Researcher: The site on this dUTPase from Jeotgalibacillus is a largely helical surface where greasy side chains lie among glutamates and lysines. How does a binder cover the nonpolar parts while accommodating so many charges? Ours is a 90-residue minibinder.

The target sequence is: MLNWEELYHMQYELDSFIEKENNLSGKDLLREKLLALSVEAGELANETRCFKFWSRKGPSEKSVILEEYVDGIHFLLSIGLEKDFRFSDSAAEEGSQSLTDLFIAYNTSISEFERDQTKDHYIQMWRVYLAIGEKLSFSAQDTIEAYIQKNKVNVERQKNEY

The starting design is: GEKKMIKELRKKFKGLSYKELEKILEELKDKRFELMLVLIDIYEAMFRNNGGDKALQIELKAMQAMVKAQLREVDLEVFVVEELMEELAR

Modeller: It lays its second helix along the site, with the third supplying further, mostly polar contacts. All structures and binding changes here are computed, not measured. Each trial is compared with the incumbent, the best design so far.

Researcher: What is the expected effect of K29S with K68H on the binder?

Modeller: They are expected to diminish binding, so neither is kept. The binder's K29 rests against target Y162, whereas serine only grazes target E21. At position 68, histidine keeps lysine's contact with target E13 and adds a hydrogen bond. Losing Y162 may be the cost, but the pair cannot be separated.

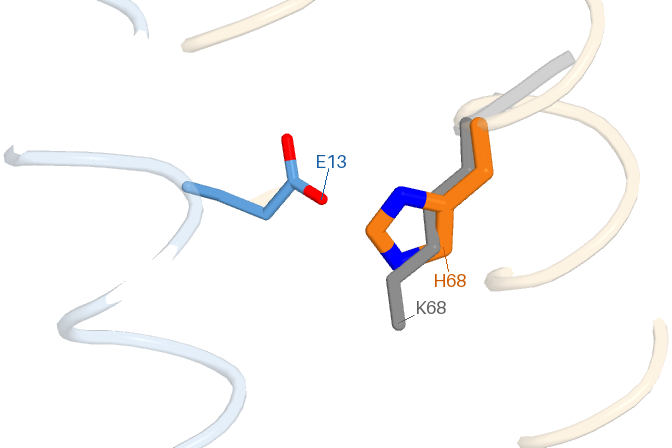
K68H beside target E13, with the old side chain gray, the new one orange and target residues blue. In every panel, a dashed line is a polar contact in that particular model; some don't hold up in repeat predictions, and the text doesn't count them.

Researcher: What does I40D do to the strength of the complex?

Modeller: It greatly weakens the predicted complex and is dropped. The binder's I40 nestles among target M10, N151, K152 and V155. With aspartate, no reliable binding arrangement emerges. Burying a charge against methionine and valine probably costs too much, even with a lysine nearby.

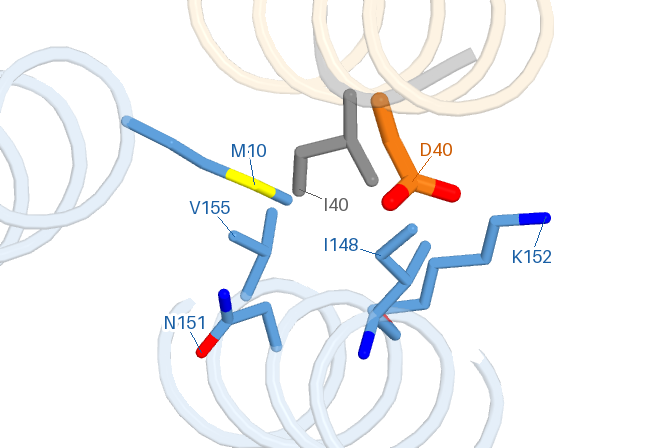
I40D laid onto the earlier design's pose, with target M10, I148, N151, K152 and V155.

Researcher: Is D75N an improvement or a regression?

Modeller: Neither; it is predicted to perform on par, and the incumbent stays. Asparagine still lies against target K20 but gives up aspartate's salt bridge. That bridge seems to add little, perhaps because water competes for both charges.

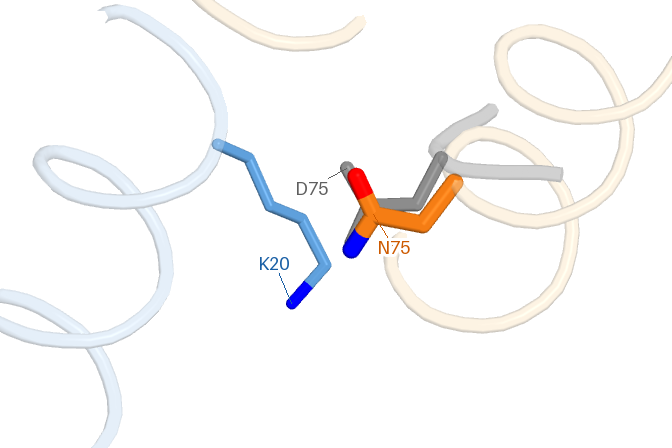
D75N beside target K20.

Researcher: Rate K68I: helps, hurts, or neutral?

Modeller: It helps in the prediction and enters the incumbent. Both side chains lean on target E13, so the contacts don't explain the gain. Lysine forms no salt bridge there, and isoleucine may simply cover the glutamate's carbon stem with less flexibility to lose.

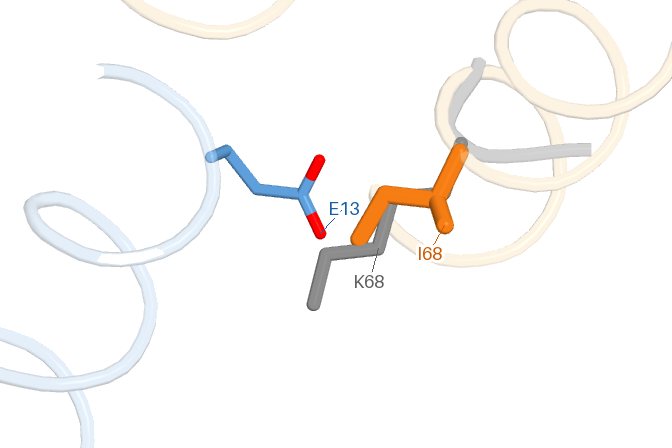
K68I beside target E13.

Researcher: Suppose R32Y were present. Would this become a poorer binder?

Modeller: Yes, a poorer one by prediction, so arginine stays. The binder's R32 both lies on target F17 and forms a salt bridge with target E21. Tyrosine preserves only the F17 contact, suggesting that this charge pair matters.

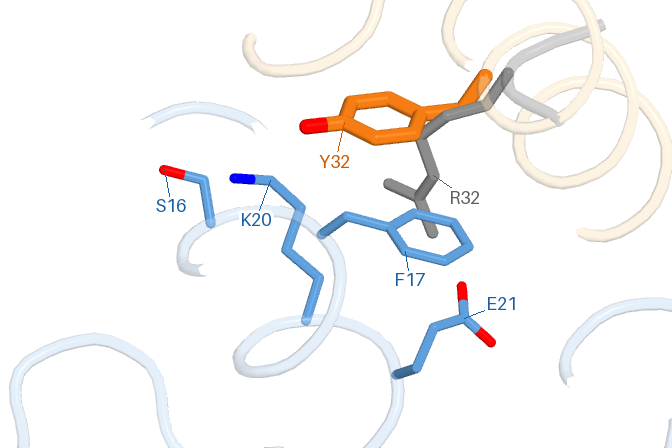
R32Y with target S16, F17, K20 and E21.

Researcher: Can R32E with I40V be regarded as beneficial?

Modeller: No, the pair is predicted to be detrimental and is discarded. Glutamate still touches target F17 but puts a negative charge near target E21. The smaller valine keeps target M10 and K152 while losing N151 and V155. Either repulsion or poorer filling could be responsible.

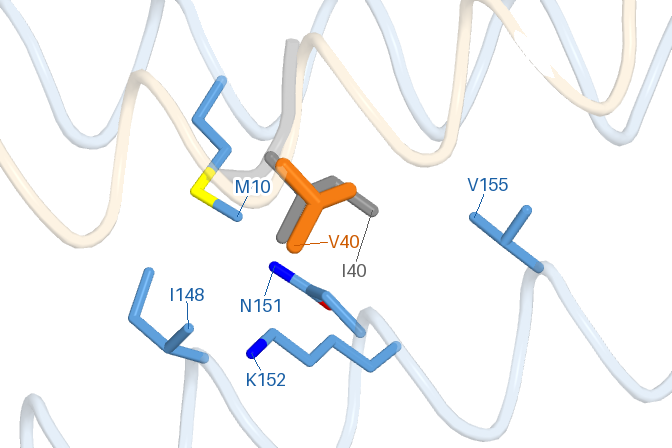
I40V with target M10, I148, N151, K152 and V155.

Researcher: What effect is expected from F33H with D41V?

Modeller: Binding is expected to diminish sharply, and the incumbent stands. Its F33 touches target F17, E21, Q158 and K159, while histidine reaches V155 and K159. Valine abandons D41's salt bridge to target K152 and finds no stable partner. Farther away, the binder's Q64 loses its hydrogen bond to target E6, and its R72 loses a salt bridge to E13. The disturbance is broad and cannot be assigned to one substitution.

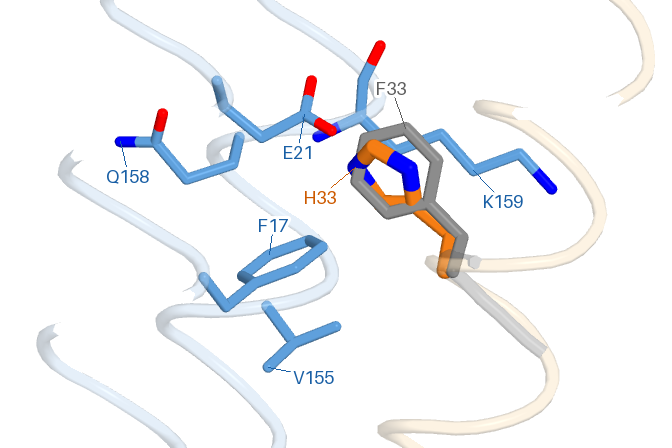
F33H with target F17, E21, V155, Q158 and K159.

Researcher: What does E82K do to the complex?

Modeller: Nothing notable to its predicted strength, so it is not adopted. The binder's E82, on the third helix, has no lasting target contact. Lysine reaches N23 in a target loop, but a peripheral hydrogen bond probably just replaces one to water.

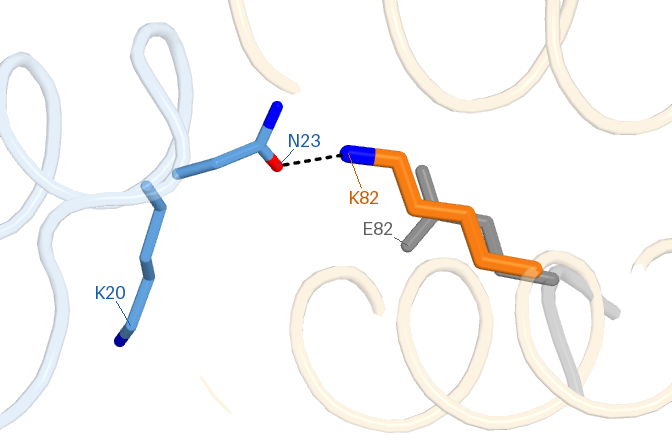
E82K with target K20 and N23.

Researcher: Is F33A an improvement or a regression over the incumbent?

Modeller: A predicted improvement, and it is carried forward. Alanine retains target F17 and K159 while relinquishing E21 and Q158. Meanwhile the binder's M36 gains target E13, L37 gains K152 and Y43 gains E6, although I40 loses M10. Removing the ring may let the helix settle differently against the target.

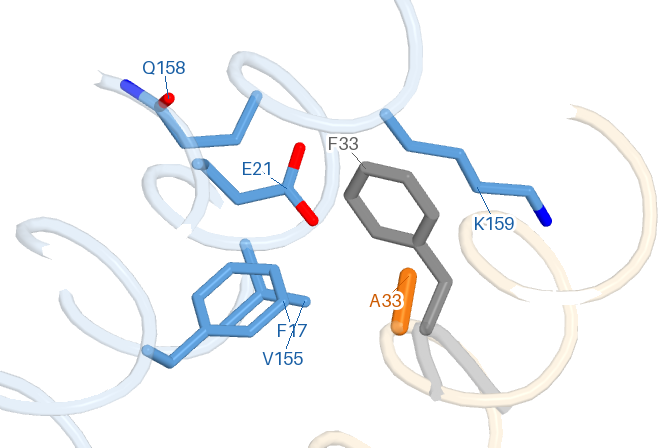
F33A with target F17, E21, V155, Q158 and K159.

Researcher: How would you rate L37Y?

Modeller: It hurts predicted binding, so leucine remains. The binder's L37 fits against target K152, V155 and E156. Tyrosine adds a hydrogen bond to E156 but loses K152. A broad ring may suit this space less well than a branched aliphatic chain.

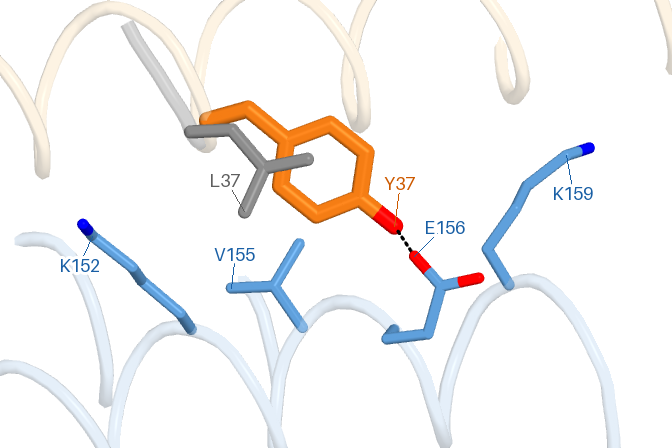
L37Y with target K152, V155, E156 and K159.

Researcher: Suppose D30T and M46I were present. Would binding be poorer?

Modeller: No, it is predicted to be better, and both join the incumbent. Position 30 trades a glancing contact with target K159 for one with Y162, and isoleucine at 46 sits on target E6 as methionine did. Elsewhere, the binder's A33 gains Y162, I40 regains M10, and Y43 hydrogen bonds to the backbone of target H9, while some other packing is lost. The gain may reflect that resettling, with neither substitution credited alone.

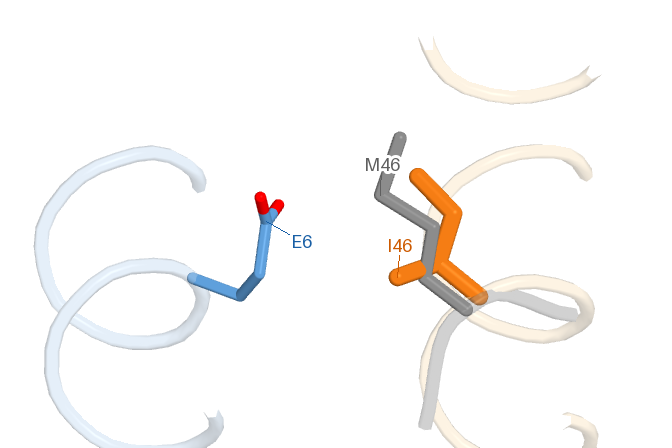
M46I beside target E6.

Researcher: Can T30L be regarded as beneficial?

Modeller: No, it is predicted to be inconsequential, and threonine stays. Leucine makes fuller contact with target K159 and Y162, where threonine only skims Y162. Extra coverage at this edge apparently earns little.

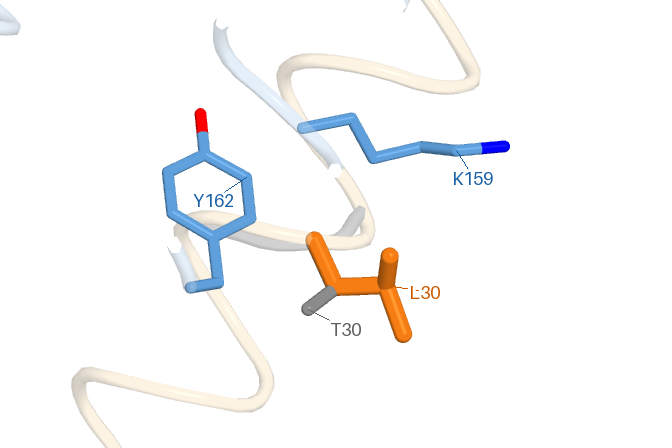
T30L with target K159 and Y162.

Researcher: What is the expected effect of E34K with Y43M?

Modeller: They are expected to diminish binding and are left out. Binder position 34 only brushes target K159 with either charge. Methionine at 43 still lies on target H9 and M10, but lacks tyrosine's ring and hydrogen bonds to H9, and the binder's I40 loses M10. Those losses could matter, as could placing lysine near lysine.

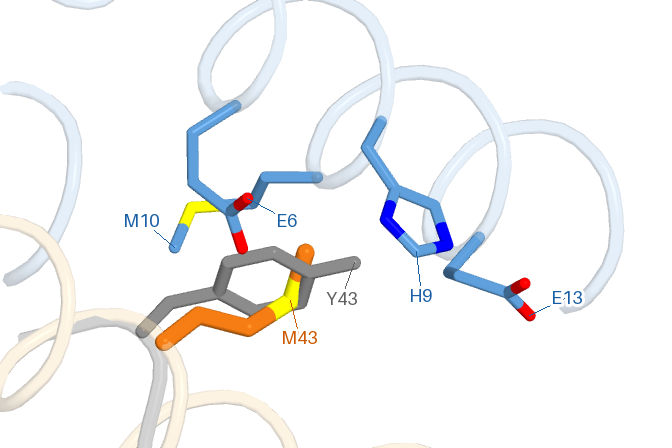
Y43M with target E6, H9, M10 and E13.

Researcher: What do L37F and I46L do to the strength of the complex?

Modeller: They weaken it in the prediction, so neither is retained. Phenylalanine keeps target K152, V155 and E156, but leucine at 46 scarcely reaches target E6. The binder's A33 also loses Y162, and its Y43 loses the bond to H9's backbone. This fits a dislike of rings at 37, though the change at 46 could equally be responsible.

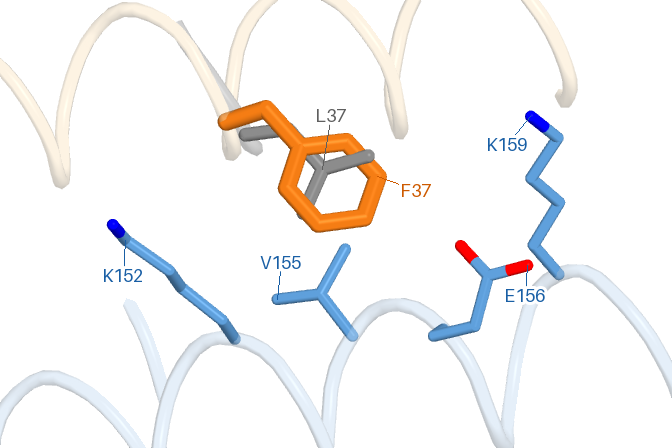
L37F with target K152, V155, E156 and K159.

Researcher: Is Y43F an improvement or a regression?

Modeller: Neither; predicted binding is on par, and the incumbent is unchanged. Phenylalanine loses the hydrogen bonds to target H9 but still covers H9 and M10, and also touches E6. Those bonds therefore seem dispensable when a ring remains.

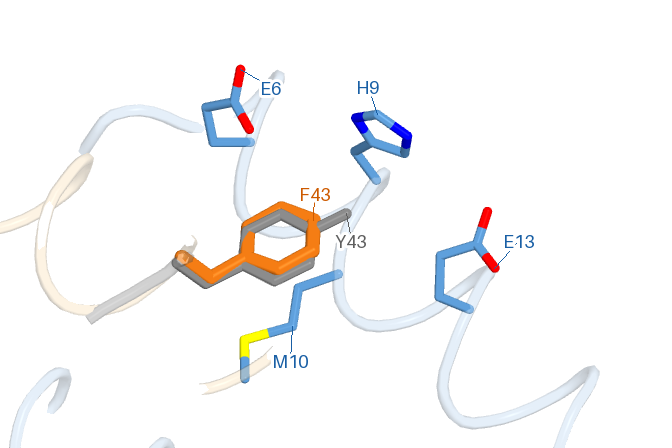
Y43F with target E6, H9, M10 and E13.

Researcher: Which design is best overall?

Modeller: The one carrying D30T, F33A, M46I and K68I. It is predicted to bind far better than the start, with a confidently modelled interface.

Its sequence is: GEKKMIKELRKKFKGLSYKELEKILEELKTKRAELMLVLIDIYEAIFRNNGGDKALQIELKAMQAMVIAQLREVDLEVFVVEELMEELAR

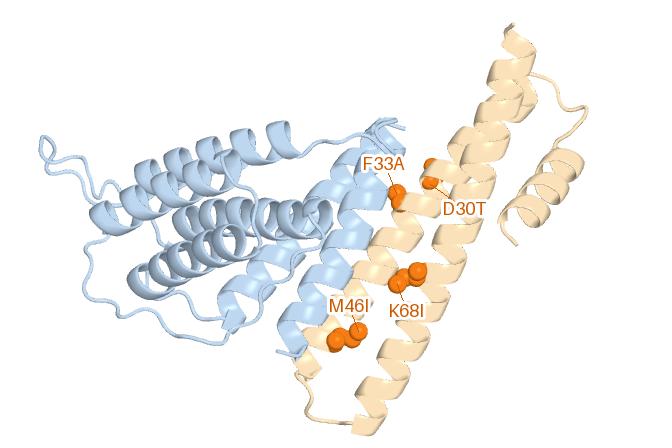
The final complex, with the target pale blue, the binder pale orange and side chains that differ from the start as orange spheres.

Researcher: What does this target want from a binder?

Modeller: The predictions favor a nonpolar face on the binder's second helix, centred on I40 against target M10, L14, N151 and K152. They favor small alanine at 33, leucine at 37 and isoleucine at 68, with either tyrosine or phenylalanine at 43. Threonine at 30 and isoleucine at 46 are supported as a pair. Binder M36 and F47 cover further nonpolar patches, though neither was varied.

Around that face, the predictions favor arginine at 32 opposite target E21, and possibly aspartate at 41 opposite K152. They argue against aspartate at 40, losing the positive charge at 32, and probably aromatic bulk at 37. Polar contacts from 75 and 82, or extra bulk at 30, make little predicted difference.